# Side-chain replacements in a minibinder against the mRNA interferase HigB

Target, HigB from Gammaproteobacteria: MHVISIKPFHEAAKKYPNRRLAIMDAYRVLRKANFKSPDEMRKVFPSLGNFKYEDKWWIVDIGGNKLRLIAFIQFMHNRMYVKHIFSHGSN

Starting binder: MSKAERIRKQAKSLYEDIKDVEEPEVKLAAIMSMADLLPKEALKEAAKLVLSKEEARKLYEKLEKKLPKSKKKEEIKYALEILKAVIYEGQ

Predicted complex (target, then binder):
Amino acid sequence: MHVISIKPFHEAAKKYPNRRLAIMDAYRVLRKANFKSPDEMRKVFPSLGNFKYEDKWWIVDIGGNKLRLIAFIQFMHNRMYVKHIFSHGSN
Amino acid sequence: MSKAERIRKQAKSLYEDIKDVEEPEVKLAAIMSMADLLPKEALKEAAKLVLSKEEARKLYEKLEKKLPKSKKKEEIKYALEILKAVIYEGQ
């Protein structure tokens, strides 16, 4: 997918240095992928879901389910806007 | 550790993870994404730390308008409860 941008991944890697390689690997996987639907993306990221109170936000766990990624995903345009990456407290 | 101390620690940890997010919708999305892992009290305390009363009021009005037409009513009601804590219990 066209991942906009790498900046949230770099910031998360600095904040969680013990997860740096997993964070950057998730960027690489997303960057190389071409997901045409949410169902296709769930085959690689089983945790993918819409945000419970707002349908436009997508949430996926990355880095061995230690980190949570929040994004706008435009499957029809093969594009995602990454808003934040943070620890969900299971480290 | 007491329940109150656990709540403060959970809330502060979530705050530290999301304090640099600028967009109020993304802050709320991150907080609500933790509903399966954190107690309501921790979500409320984190929300008070990262959202101003004005930001919470604007988000509240937006979500309240969506409630009648939503198929995710319980999730919206939960988010509204978190926002009420910011509006009426926060600084």

All structures were modeled, and the effects on binding are predictions that have not been tested experimentally.

## The central helix and the approach to target Y16

V26D+K62W scored far below the starting design, which remained the baseline. Binder V26, in helix 2, had rested against target W57 and K83, while K62, in helix 4, lay near the like-charged target K56. The variant could not be placed reliably. Burying a carboxylate at position 26 may have been costly, but neither replacement was isolated.

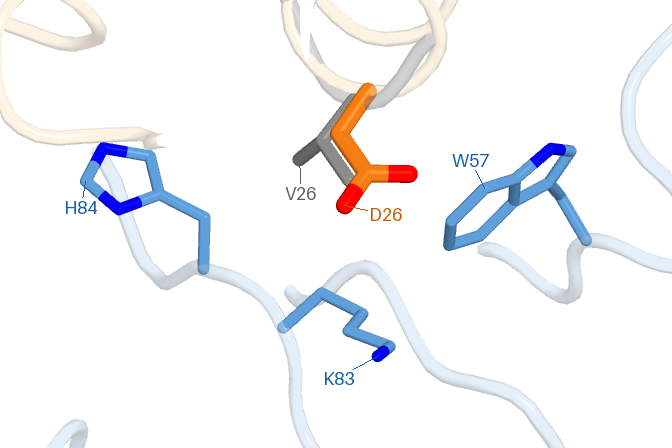
V26D, overlaid on the earlier pose near target W57, K83 and H84, with the old side chain gray, the new orange and target residues blue. Throughout, dashed lines are the polar contacts of just the one model drawn; some don't hold up in repeat predictions, and the text doesn't count them.

S33Y also fell far below the baseline. The helix 2 serine had touched target F51 and formed a backbone hydrogen bond with target R68. No dependable binding mode emerged, suggesting too little room for an aromatic ring.

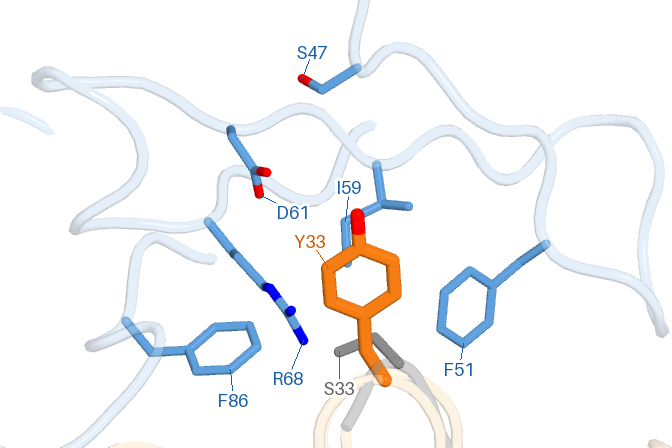
S33Y near target F51, I59, R68 and F86.

D17N scored above the baseline and was carried forward. This helix 1 position kept its hydrogen bonds to target Y16 and H84 and its contact with target F86, but traded a backbone hydrogen bond with target K15 for a bond to the backbone of target S87. That new bond may explain the gain.

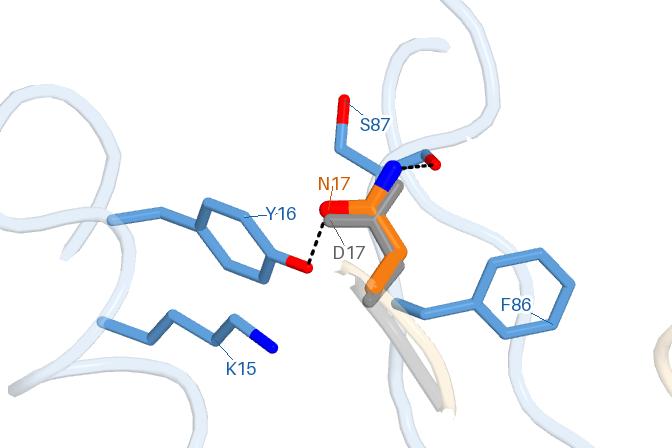
D17N near target K15, Y16, F86 and S87.

N17E+A79P scored level with the baseline and was not kept. Glutamate preserved the asparagine's hydrogen bonds and added a salt bridge to target K15, suggesting that these bonds mattered more than neutrality. Proline in helix 5 met target Y53 as alanine had, while binder I18 and I76 lost their contacts.

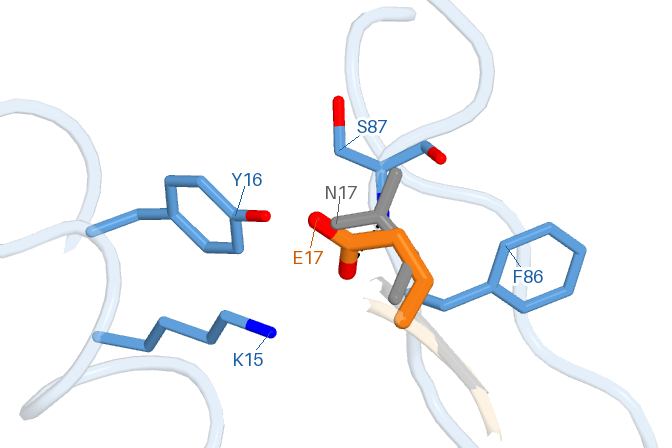
N17E near target K15, Y16, F86 and S87.

## The aromatic surfaces around target W57 and F86

E25L+A29L scored above the baseline and succeeded it. In helix 2, position 25 gave up a salt bridge to target K56 to lie against target E54 and W57, and L29 nestled among target F51, Y53 and W57. Better nonpolar coverage of these rings probably helped, although the credit belongs to the pair.

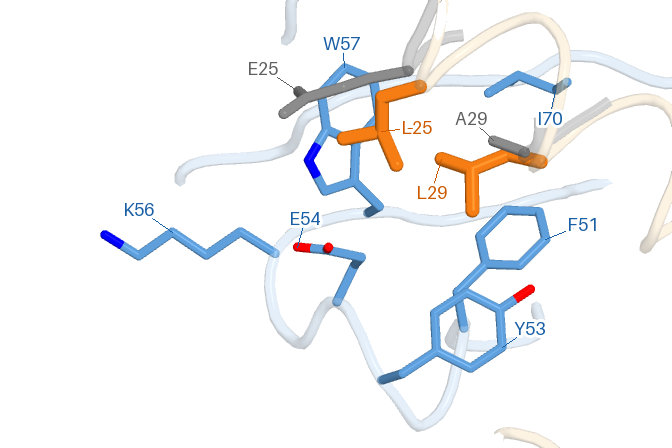
E25L and A29L near target F51, Y53, E54 and W57.

With V26R, the design scored far below the baseline. Valine's fit against target W57 and K83 gave way to a complex that could not be modeled with confidence. Arginine was plausibly too long and polar, and its charge may have been repelled by that lysine.

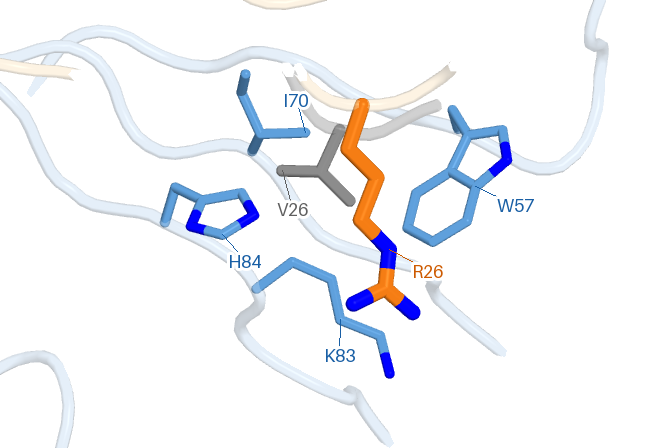
V26R near target W57, I70, K83 and H84.

A30I+M34K+L37S+L51F came in far below the baseline. In helix 2, I30 reached beyond target F86 to I70 and H84, but K34 only grazed the surface where methionine had covered target R68, F86 and H88. Binder loop residue 37 lost target H88, and position 51 stayed outside the interface. Crowding at 30 or a positive charge near target R68 could be responsible.

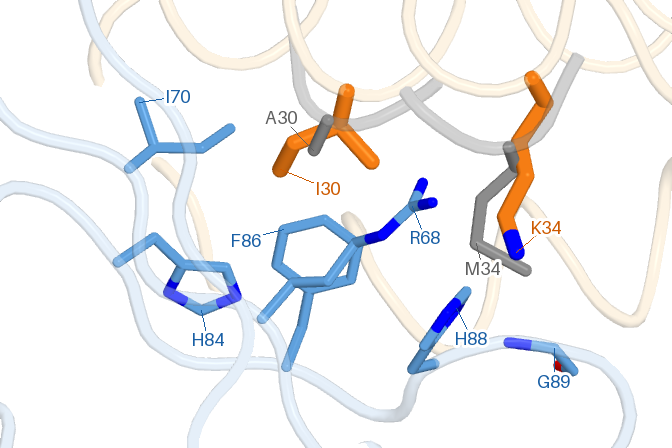
M34K and A30I near target R68, I70, F86 and H88.

L25E+L29N+D36P+L37E scored below the baseline. Binder E25 brought a negative charge close to target E54, and N29 exchanged nonpolar contact with target Y53 for a hydrogen bond. The salt bridge to target R68 passed from binder D36 to E37, which also hydrogen-bonded to target H88. These polar contacts apparently did not compensate for the lost leucines.

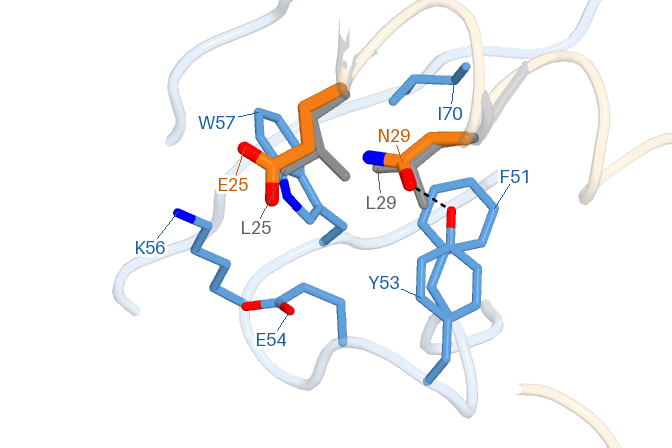
L29N and L25E near target F51, Y53, E54 and W57.

E23D+L29I+D36P+L37S roughly matched the baseline, which was retained. Binder I29 left target Y53 but kept F51 and W57 and reached I59 and I70. The loop replacements removed salt bridges to target K83 and R68 and the contact with target H88. Those interactions were either dispensable or offset by gains, including a new hydrogen bond from binder S33 to target R68.

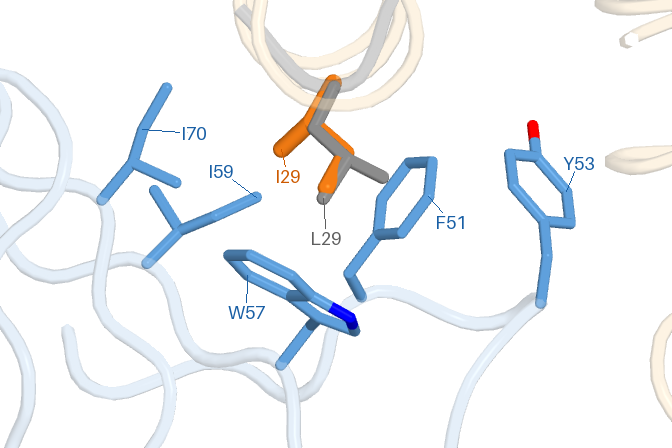
L29I near target F51, Y53, W57, I59 and I70.

L29F+L37T ended below the baseline. Phenylalanine added target E54 and I70 to leucine's partners, but binder L25 lost target E54, and binder K66 lost its bond to the backbone of target Y53. Threonine did not hold target H88. The ring may have displaced its neighbors.

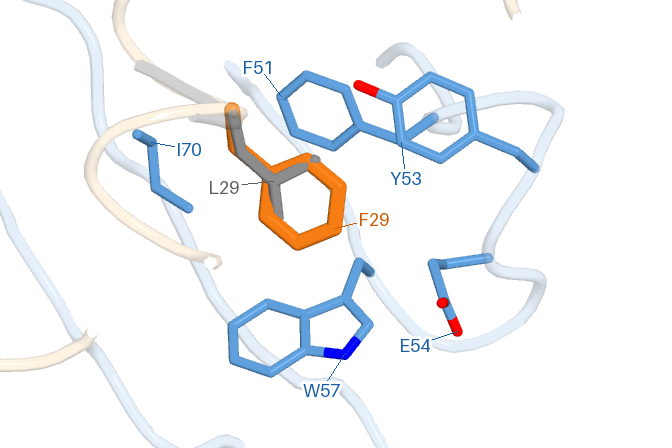
L29F near target F51, Y53, E54, W57 and I70.

N17M+I18E+S33V+L63F scored far below the baseline. Methionine removed the amide that had bonded to target Y16 and S87, and glutamate introduced charge where isoleucine had met target F86. Binder positions 33 and 63, previously against target F51 and Y53 respectively, grew bulkier. Without a trustworthy model of the complex, the cause remained unresolved.

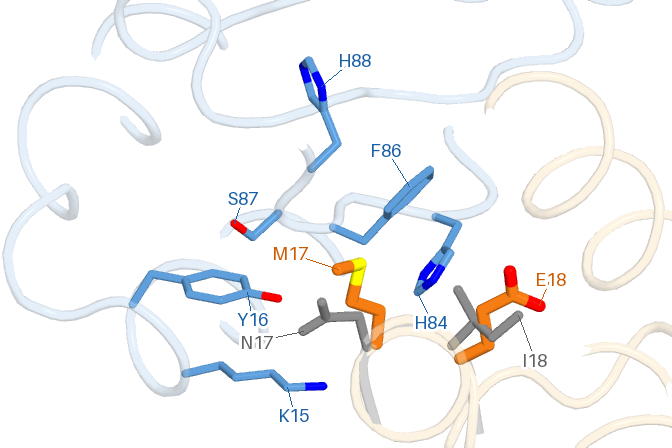
N17M and I18E near target Y16, H84, F86 and S87.

N17E+L25E+A30V+M34Q likewise landed far below the baseline. Binder E17 paired with target K15 but left F86, and binder E25 faced the like charge of target E54. Valine added target I70, whereas glutamine kept target H88 but lost R68 and F86. Since E17 had been tolerated earlier, the helix 2 replacements were the likelier cause.

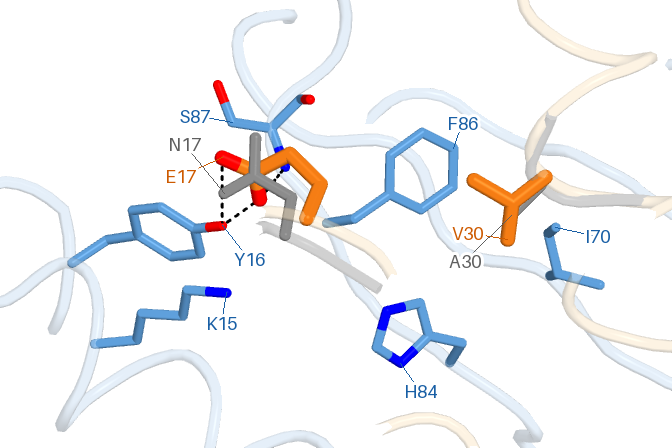
N17E and A30V near target K15, Y16, I70 and F86.

## Target Y53 and the adjoining face of helix 2

S13E+A46V+I76A+A79P scored above the baseline, and all four replacements were carried forward. In helix 5, A76 only brushed target Y53, while P79 settled against it, as did binder L67. In helix 1, E13 lay just within reach of target G89, L14 gained target F86, and N17 bonded to target K15. Binder V46 made no lasting contact. A subtle reseating may have helped, but no single replacement could be credited.

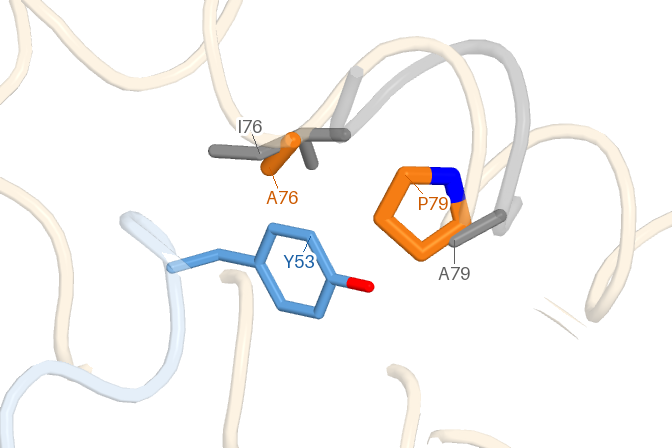
A79P and I76A near target Y53.

Q10H+L25R+V26E+A30L dropped far below the new baseline. Binder H10 bonded to the backbone of target H88, binder E26 engaged target K83 and H84, and binder L30 spread onto target I70 and H84. However, positions 25 and 26 largely withdrew from target W57, and binder N17 lost its bonds to target K15 and Y16. These losses seemingly outweighed the additions.

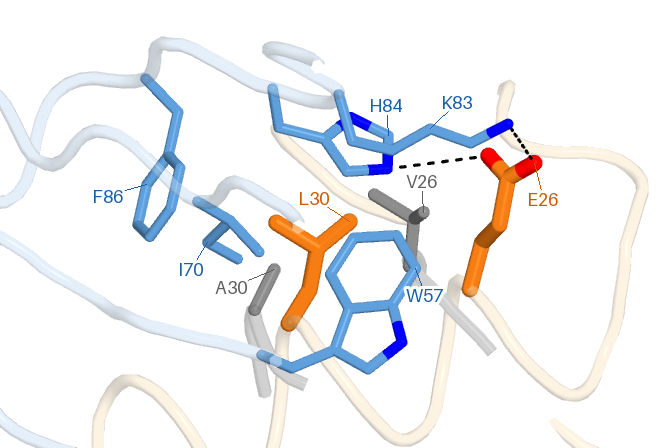
V26E and A30L near target W57, K83, H84 and F86.

On its own, L29F scored below the baseline. The ring gained target E54 but lost Y53, and binder L25, M32 and S33 lost target E54, Y53 and F51, respectively. Phenylalanine thus appeared too bulky or rigid to fit without disturbing the rest of helix 2.

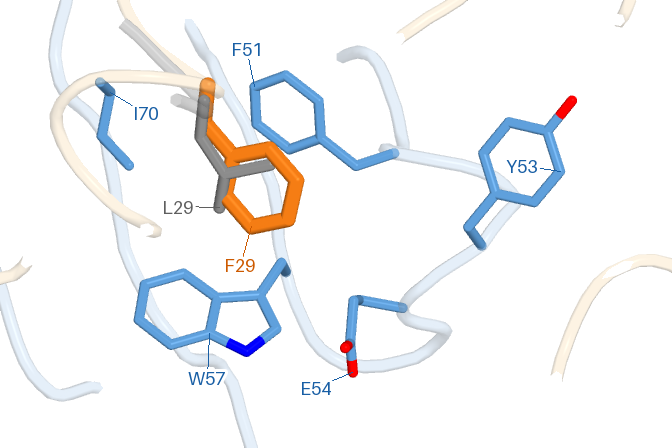
L29F among target F51, Y53, E54, W57 and I70.

L29K+L37S also came out below the baseline. Lysine still lay along target F51, W57 and I70 and formed a salt bridge with target E54, but left Y53. Binder L25, V26, D36 and position 37 also lost contacts. Because S37 had appeared in a neutral variant, charge within the aromatic patch was the more probable problem.

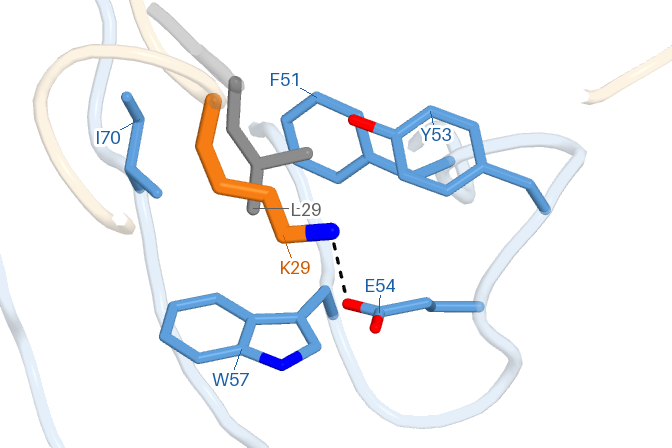
L29K near target F51, Y53, E54 and W57.

L25D+A30I+M34E+L67P scored far below the baseline. Aspartate abandoned target E54 and W57, and proline lost target Y53. Isoleucine added target H84, while glutamate exchanged target F86 and H88 for a salt bridge to target R68. Stripping nonpolar cover from both aromatic surfaces probably cost more than the ion pair returned.

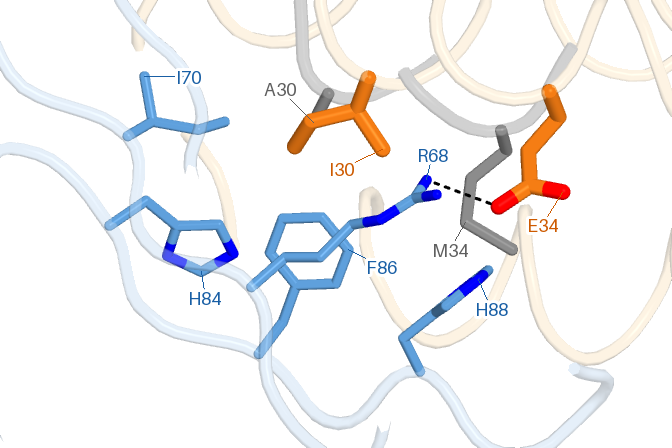
M34E and A30I near target R68, H84, F86 and H88.

## The interface as a whole

The best design, D17N+E25L+A29L+S13E+A46V+I76A+A79P, scored far above the start and had a confidently predicted interface.

Final binder: MSKAERIRKQAKELYENIKDVEEPLVKLLAIMSMADLLPKEALKEVAKLVLSKEEARKLYEKLEKKLPKSKKKEEAKYPLEILKAVIYEGQ

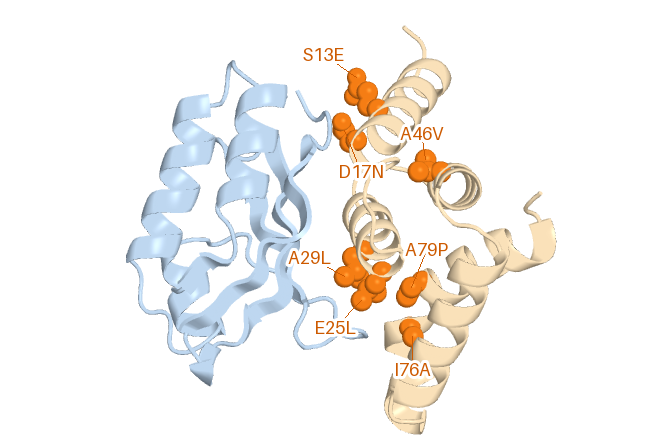
The final complex, with the target pale blue, the binder pale orange and side chains that differ from the start as orange spheres.

The predictions favored an aliphatic helix 2 face over target F51, Y53 and W57: leucine at binder position 25, valine at 26, and leucine, or possibly isoleucine, at 29. Binder M32, L63, L67 and P79 further enclosed target Y53. Toward target F86 and H88, the preferred designs kept binder A30 and S33 small and retained M34, although 30 and 34 were changed only in combinations. Position 17 was best served by a side chain hydrogen-bonding to target Y16 and the S87 backbone, such as asparagine.

The models disfavored charge at binder position 26, tyrosine at 33 and phenylalanine at 29. Combined variants also argued against charge at 25, polar residues at 29 or 34, and extra bulk at 30. New salt bridges did not rescue variants that gave up nonpolar contact with the target's aromatic rings.